# Reading an Interface Residue by Residue: a Minibinder Against a CheW-like Domain

## The two chains and the site

Target, a CheW-like domain-containing protein from Desulfofervidus auxilii: MEEKQHFEETLLKEALSLRKGKIEEEKKTITEMIYFRLGKEYYAIRLKEAREISSRLPVYPVPGTESHILGVTNIRGEIIPVIDLKLRLDLGKTDLNESFYIIVIKAFEEPLAMAVDVVEDIVEVSEILPCDKGLLKGKIQIKEKVIGILDLKRVFYPDEE

Starting binder, an 85-residue minibinder: MERVSIERILEVLSRARKLLREAIREAGDELPDIEQMATVLVPLLKELGDMTIDEAIEYIKKEAGIDEDKYESFFELLRKIFEEQ

The two are predicted to dock like this:
């Protein structure tokens, strides 16, 4: 008697979980974004494109590189190139003597990272406005903030040749 | 004068990471962070920064704030590995 009721409760839990997943899939598409600040401007990437966020890691410059390339950093034995996203967007330079954050990207075959001034928050958005200019592939509005969604391929791999 | 792109860095890193994996495997133990960075930075600085091995080592000591001689045996190993004969 008790085992049968437990079995039925387990099946009900499984059925409700599947129903919940289906309902969420049938709703408006919701995208999780992580947004961050570069000076006075806001930018974002999809949360699924970020691997991790670290602060105050040493970055070792490599002379002779393009100006927006800060160098490399060591994250738990993994050596990862880091760009100055502020410089890449022509917004100034990141001050390595002050606070900054490193966002490690997992959207590519090899890990790459970008330095930002402040990581603000993770938000769920249902509406992405078109923007296909420069290094952006979209934008979102959160209250009074306009947030540019980065095209990471353009950010890390400019058209060259 | 052409500046070094992210693609060029990734190409050199790919080779340097292979060397690092072999060094860790042969050491039988984990290398200190400074030794791991030096193993990767030396080929980057030589190939991309147009440095000699001695210049690359001195650059690493400066950037990492190393003014002790506890890493000198490892730097000597790197000289042997990357020195052209």

CheW-like domains are best known from bacterial chemotaxis signalling. The site used here combines a loop, Y60 to I69, with strand residues V72 to N74 and E78 to P81, and adds L112, E110 and the chain's end around F156, Y157 and E160. Much of it is nonpolar, with acidic residues at its edges.

The starting binder meets this surface with three helices and a loop at its N-terminus. In the loop, V4 pairs backbone to backbone with the target's G64 and E66. Helix 1 lays I6, I9, L10 and L13 over the nonpolar strand surface, and helix 2 brings M37, V40, L41 and L44 to Y60, V62, V72 and I79. Helix 3 reaches P61 and P63 through Y59 and E63.

Every structure and every binding outcome below is calculated, not measured, and whether any of these designs really binds is unknown. Each variant is compared with the parent, meaning the best design so far.

## Helix 1, helix 2 and the proline loop

Does the E7D/L45E variant hold on to the target more tightly?

Prediction: Seemingly not; its grip loosens greatly, and the parent stays as it was.

In the parent, E7 on helix 1 lies against the target's Y157, and L45 on helix 2 lies against P63. The variant's bound arrangement is too uncertain to read new contacts from. A likely reason is that E45 puts a charge where a nonpolar side chain met a proline, but the two changes come together, so neither can be blamed alone.

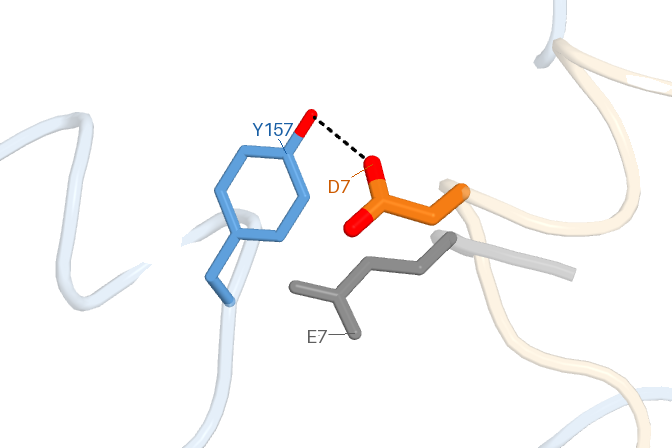
Close-up of E7D beside the target's Y157, with the old side chain gray, the new one orange and the target residue blue. Only one of the repeated predictions is pictured each time, with dashes for its possible hydrogen bonds; only those that persist from model to model count as bonds in the text.

Is E63M expected to be affinity-enhancing or affinity-reducing?

Prediction: Expected to be strongly reducing, so the parent is kept.

E63, on helix 3, rests against the target's P61. M63 finds no lasting contact of its own, and the disturbance spreads: I9 loses T65, M37 loses N74 and L44 loses V62, while I6 gains only I69. Methionine is nonpolar and might seem suited to a proline, yet here it does not take over the glutamate's place. The contacts show what is lost, but not why one change costs so much.

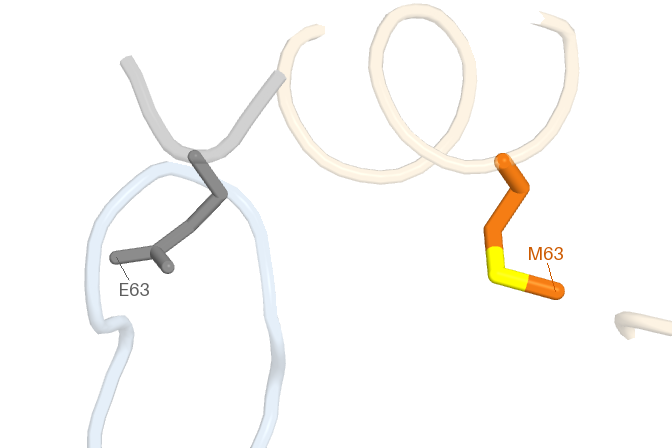
Close-up of E63M, with the old binder laid onto the new pose and no target residue close enough to be drawn.

## Helix 1 and the N-terminal loop

True or false: R17F strengthens binding to the target.

Prediction: False; binding gets much weaker, and the parent does not change.

R17 sits on helix 1, where its side chain hydrogen-bonds to the backbone of the target's I79 and forms a salt bridge with E110. The model offers no dependable pose for F17, so its contacts can't be described. The chemistry still suggests a reason: phenylalanine has neither the charge to pair with E110 nor a polar group to bond with the I79 backbone.

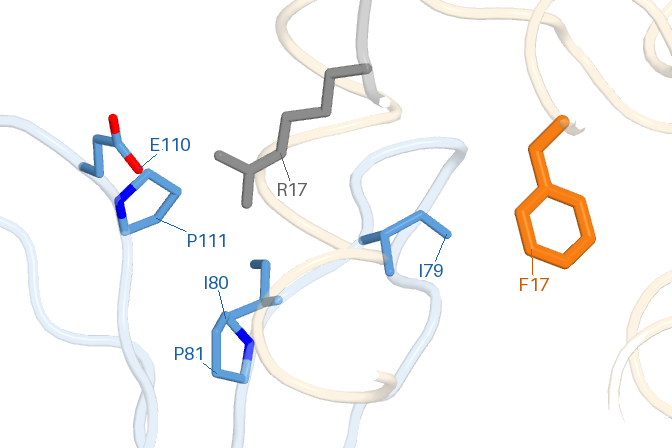
Close-up of R17F, laid onto the earlier design's pose, with the target's I79, I80, P81, E110 and P111.

Which direction does binding move with R3K?

Prediction: Nowhere; it stays flat, and the parent is retained.

R3 lies in the N-terminal loop, against the target's T65 and E66. K3 touches the same two residues. Both side chains are long and positively charged, so this is a conservative swap, which probably explains the level result.

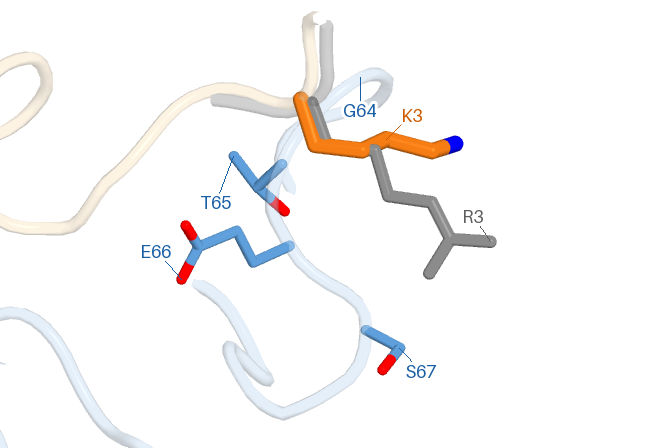
Close-up of R3K near the target's G64, T65, E66 and S67.

In terms of binding, is the I9L variant an improvement or a regression over the running best?

Prediction: An improvement, and I9L is carried forward into the new parent.

I9 faces the target from helix 1, touching T65, I69 and P81. L9 keeps only P81. Nearby, I6 trades P81 for I69, and E63 on helix 3 moves from P61 to Y60. The two side chains are equally nonpolar and differ only in shape, so the gain may come from a better fit across the helices. The contact list alone does not explain it.

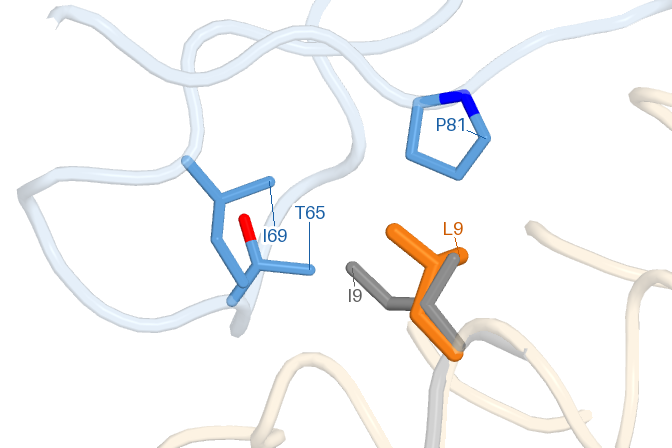
Close-up of I9L beside the target's T65, I69 and P81.

How would you characterise the impact of E7R/G49A on the bound state?

Prediction: The bound state is stabilised, and both changes join the parent.

In the parent, E7 touches Y157 but lies near the target's E160, which carries the same negative charge. R7 keeps Y157 and forms a salt bridge with E160, so a probable repulsion becomes an attraction. At the end of helix 2, G49 only grazes P63, whereas A49 rests against it with its small methyl group. M37 also gains V72. Either change could be responsible, as they are not tested apart.

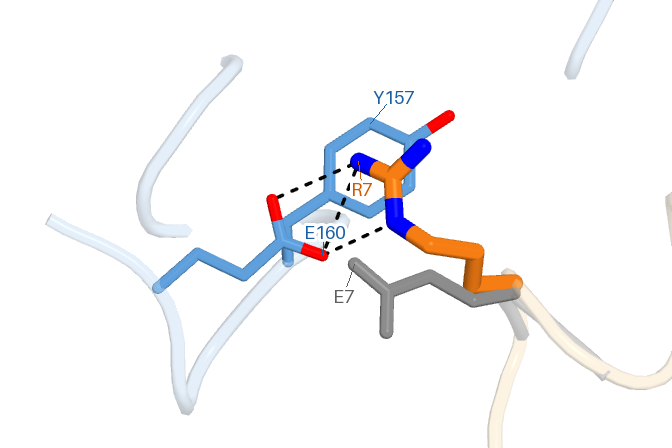
Close-up of E7R beside the target's Y157 and E160.

## Helix 2, helix 3 and the loop they share

Does the L45E/A64N variant hold on to the target more tightly?

Prediction: Seemingly not; its grip loosens severely, and the parent is unchanged.

In this parent, L45 on helix 2 only skims P63, and A64 on helix 3 sits against Y60. E45 actually settles against P63, while N64 largely loses Y60. Helix 2 suffers elsewhere too: Q36 gives up a hydrogen bond to N74, and M37 loses V72 and T73. More polar side chains may suit this nonpolar patch poorly, but the pair can't be separated.

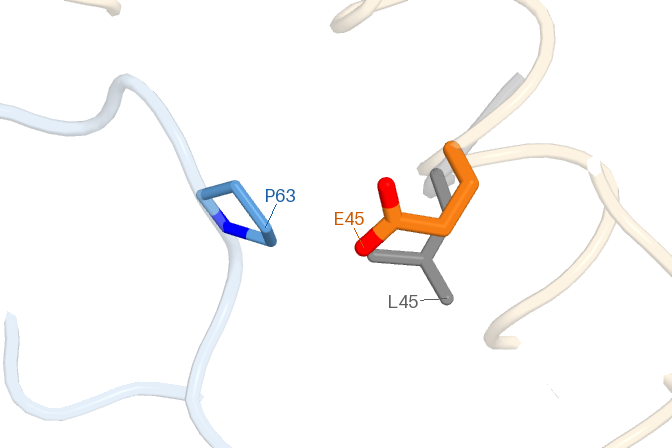
Close-up of L45E beside the target's P63.

Is R3P expected to be affinity-enhancing or affinity-reducing?

Prediction: Expected to be neither, so the parent stays in place.

In the current parent, R3's side chain hydrogen-bonds to the backbone of T65 and also touches T65 and E66. P3 keeps only E66. Losing the arginine's charge and its hydrogen bond has no visible cost, which suggests that this loop position contributes little to predicted affinity.

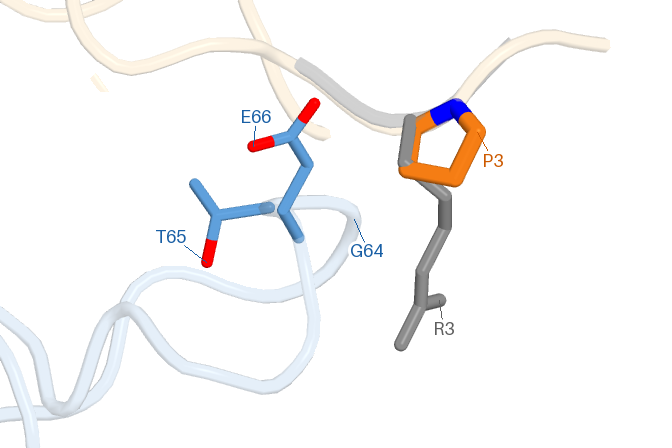
Close-up of R3P near the target's G64, T65 and E66.

True or false: L20H strengthens binding to the target.

Prediction: False; binding gets weaker, and the parent is kept.

L20, further along helix 1, lies against the target's I79. H20 gives that up and only brushes G77. Leucine matches a nonpolar isoleucine, while histidine is more polar, so the loss of this nonpolar contact is a plausible cause.

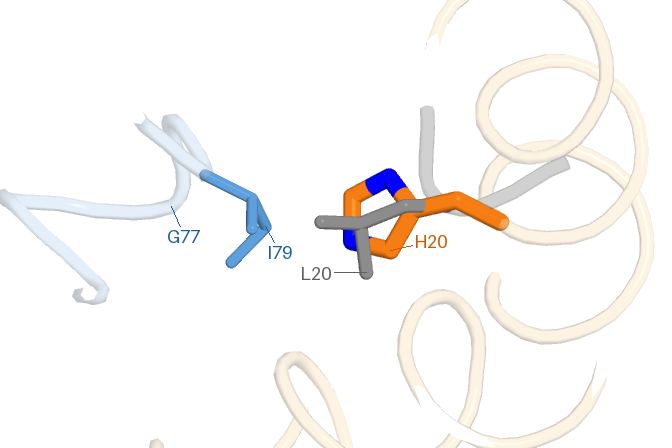
Close-up of L20H beside the target's G77 and I79.

Which direction does binding move with I34Y?

Prediction: Downward, leaving the parent as it was.

I34, near the start of helix 2, is at most a marginal neighbour of the target's Y60. Y34 has no stable contact with the target at all, and E63 on helix 3 also loses Y60. The larger aromatic ring may disturb its surroundings, but so few contacts change that the reason remains uncertain.

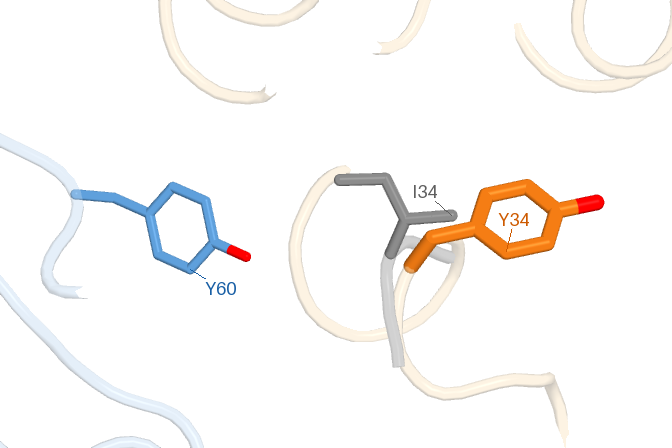
Close-up of I34Y near the target's Y60.

## From the N-terminal loop to helix 3

In terms of binding, is the S5R variant an improvement or a regression over the running best?

Prediction: Neither; it performs on par, and the parent carries on.

S5, in the N-terminal loop, comes only marginally close to E66 and I69. R5 sits against E66 and forms a salt bridge with the target's D159. On paper that is a clear gain in contacts, yet the predicted affinity does not follow. Perhaps the new charge pair costs about as much to form as it returns.

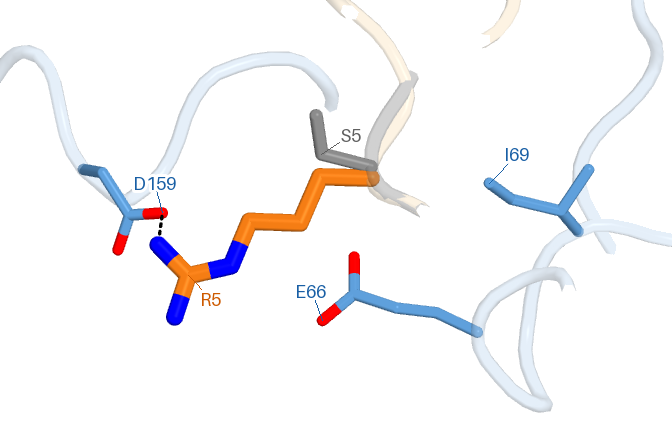
Close-up of S5R with the target's E66, I69 and D159.

How would you characterise the impact of Y59F on the bound state?

Prediction: The bound state is essentially unaltered, and the parent remains.

Y59, on helix 3, hydrogen-bonds through its side chain to the backbone of P61 and rests against P63. Phenylalanine lacks the hydroxyl group, so that bond disappears, but F59 lies against both P61 and P63. The aromatic ring's contact with the prolines probably makes up for the missing bond.

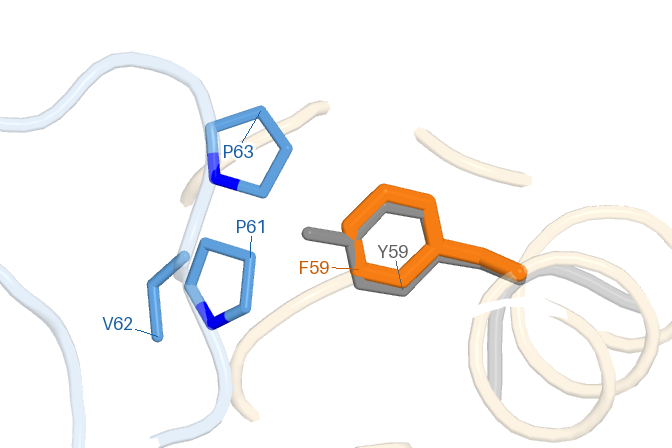
Close-up of Y59F beside the target's P61, V62 and P63.

Does the I6Q/A64L variant hold on to the target more tightly?

Prediction: Seemingly not; its grip loosens by a wide margin, and the parent is not replaced.

I6, at the start of helix 1, touches I69, L112 and Y157. Q6 keeps L112 and adds a side-chain hydrogen bond to the backbone of F156, but loses the other two. L64 on helix 3 stays against Y60, as A64 did. Around them, R7 loses Y157, L10 loses E110 and M37 loses T73, while L9 gains I69. A polar glutamine in a nonpolar pocket is a reasonable suspect, though the larger L64 can't be ruled out.

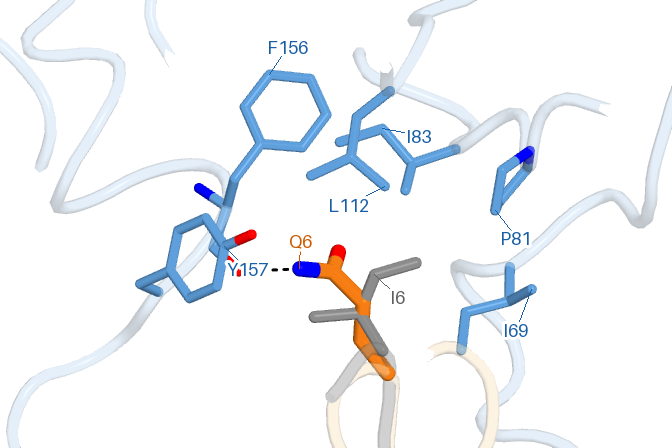
Close-up of I6Q with the target's I69, P81, I83, L112, F156 and Y157.

## The loop, helix 1 and the start of helix 2

Is R3S expected to be affinity-enhancing or affinity-reducing?

Prediction: Expected to be neither, with no change of parent.

The arginine's hydrogen bond to the T65 backbone goes, along with its contact with T65, and S3 keeps E66. A small, uncharged side chain seems to do as well as a long, charged one here.

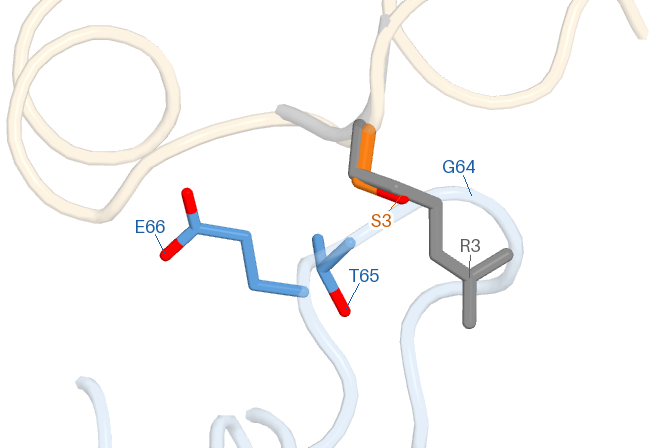
Close-up of R3S near the target's G64, T65 and E66.

True or false: R17N strengthens binding to the target.

Prediction: True, binding improves, and R17N enters the parent.

R17 bonds to the I79 backbone and pairs with E110. N17 gives up the salt bridge but keeps a side-chain hydrogen bond to the I79 backbone, and also rests against I79. Nearby, L9 gains I69, and L20 and I24 both gain G77, while M37 loses V72 and L48 loses V62. The bond to I79 may therefore matter more than the charge pair, which would also fit the poor showing of phenylalanine, a residue that can form neither.

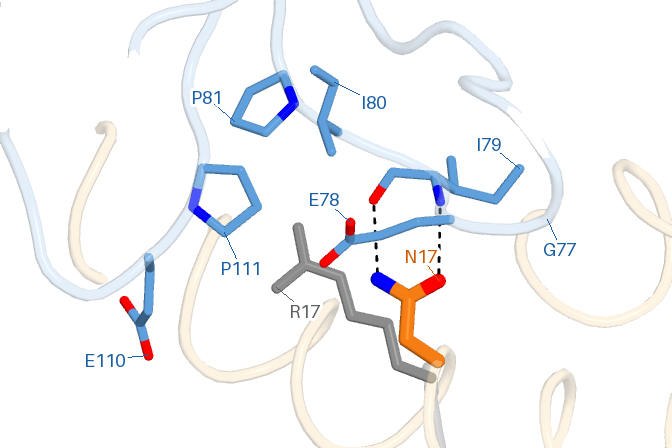
Close-up of R17N with the target's G77, E78, I79, I80, P81, E110 and P111.

Which direction does binding move with R3P/D33P?

Prediction: Nowhere; it stays flat, and the parent stands.

P3 again loses the T65 bond and keeps E66. D33, at the start of helix 2, hydrogen-bonds to the target's N74, and P33 merely skims that residue. M37 gains V72, while L20 loses G77. The D33 bond seems to add little to predicted affinity, although the two changes are only seen together.

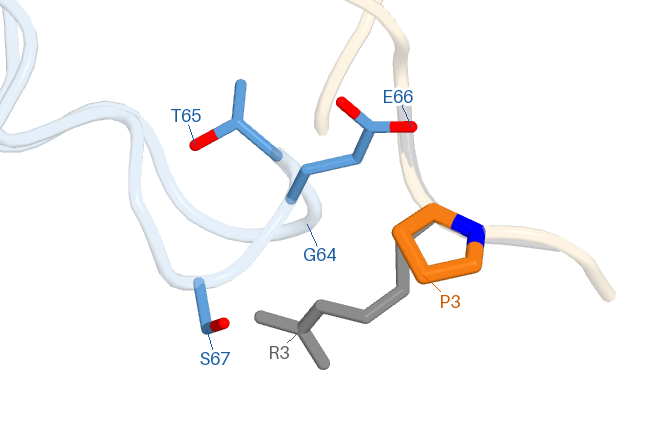
Close-up of R3P near the target's G64, T65, E66 and S67.

## The final complex

The best design overall is the R17N variant, which carries E7R, I9L, R17N and G49A relative to the start. It is predicted to bind far better than the starting binder, and its modelled interface is confident.

Final binder: MERVSIRRLLEVLSRANKLLREAIREAGDELPDIEQMATVLVPLLKELADMTIDEAIEYIKKEAGIDEDKYESFFELLRKIFEEQ

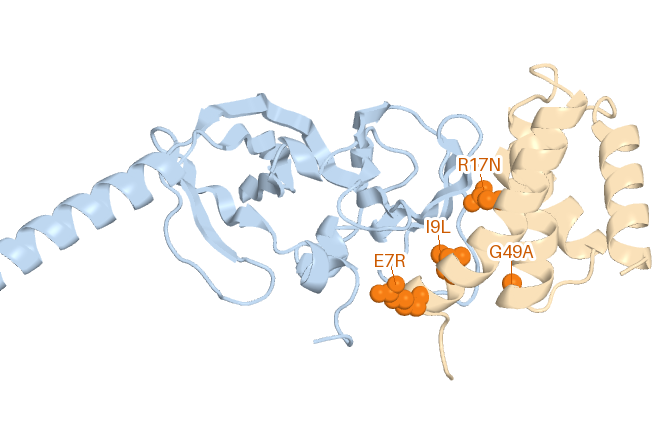
The whole final complex, with the target pale blue, the binder pale orange and the side chains that differ from the start shown as orange spheres.

## What this target wants from a binder

The predictions favor a nonpolar face on helix 1. I6, L9, L10, L13 and L20 cover I69, I79, P81, L112 and Y157, and L20H shows a predicted cost when that face becomes more polar. I6Q points the same way, though it is tested only alongside A64L. Shape matters too, since leucine is preferred to isoleucine at position 9.

Position 17 favors a compact polar side chain that can bond to the I79 backbone. Asparagine does better than arginine, and phenylalanine does far worse. At position 7, a positive charge facing E160 looks better than a negative one, with the caution that E7R arrives together with G49A.

On helix 2, M37, V40, L41 and L44 supply nonpolar contact with Y60, V62 and I79. L45E is best avoided: both variants containing it fall far behind, though each carries a second change. I34 is better left alone than enlarged to tyrosine. On helix 3, the predictions favor keeping E63 over methionine and having an aromatic ring at position 59, where tyrosine and phenylalanine perform alike.

Position 3 is permissive: lysine, proline and serine all match arginine. Together with S5R, it offers a broader caution. An added or lost polar contact at the edge of this site need not shift predicted affinity, so a longer list of contacts is not in itself a better design.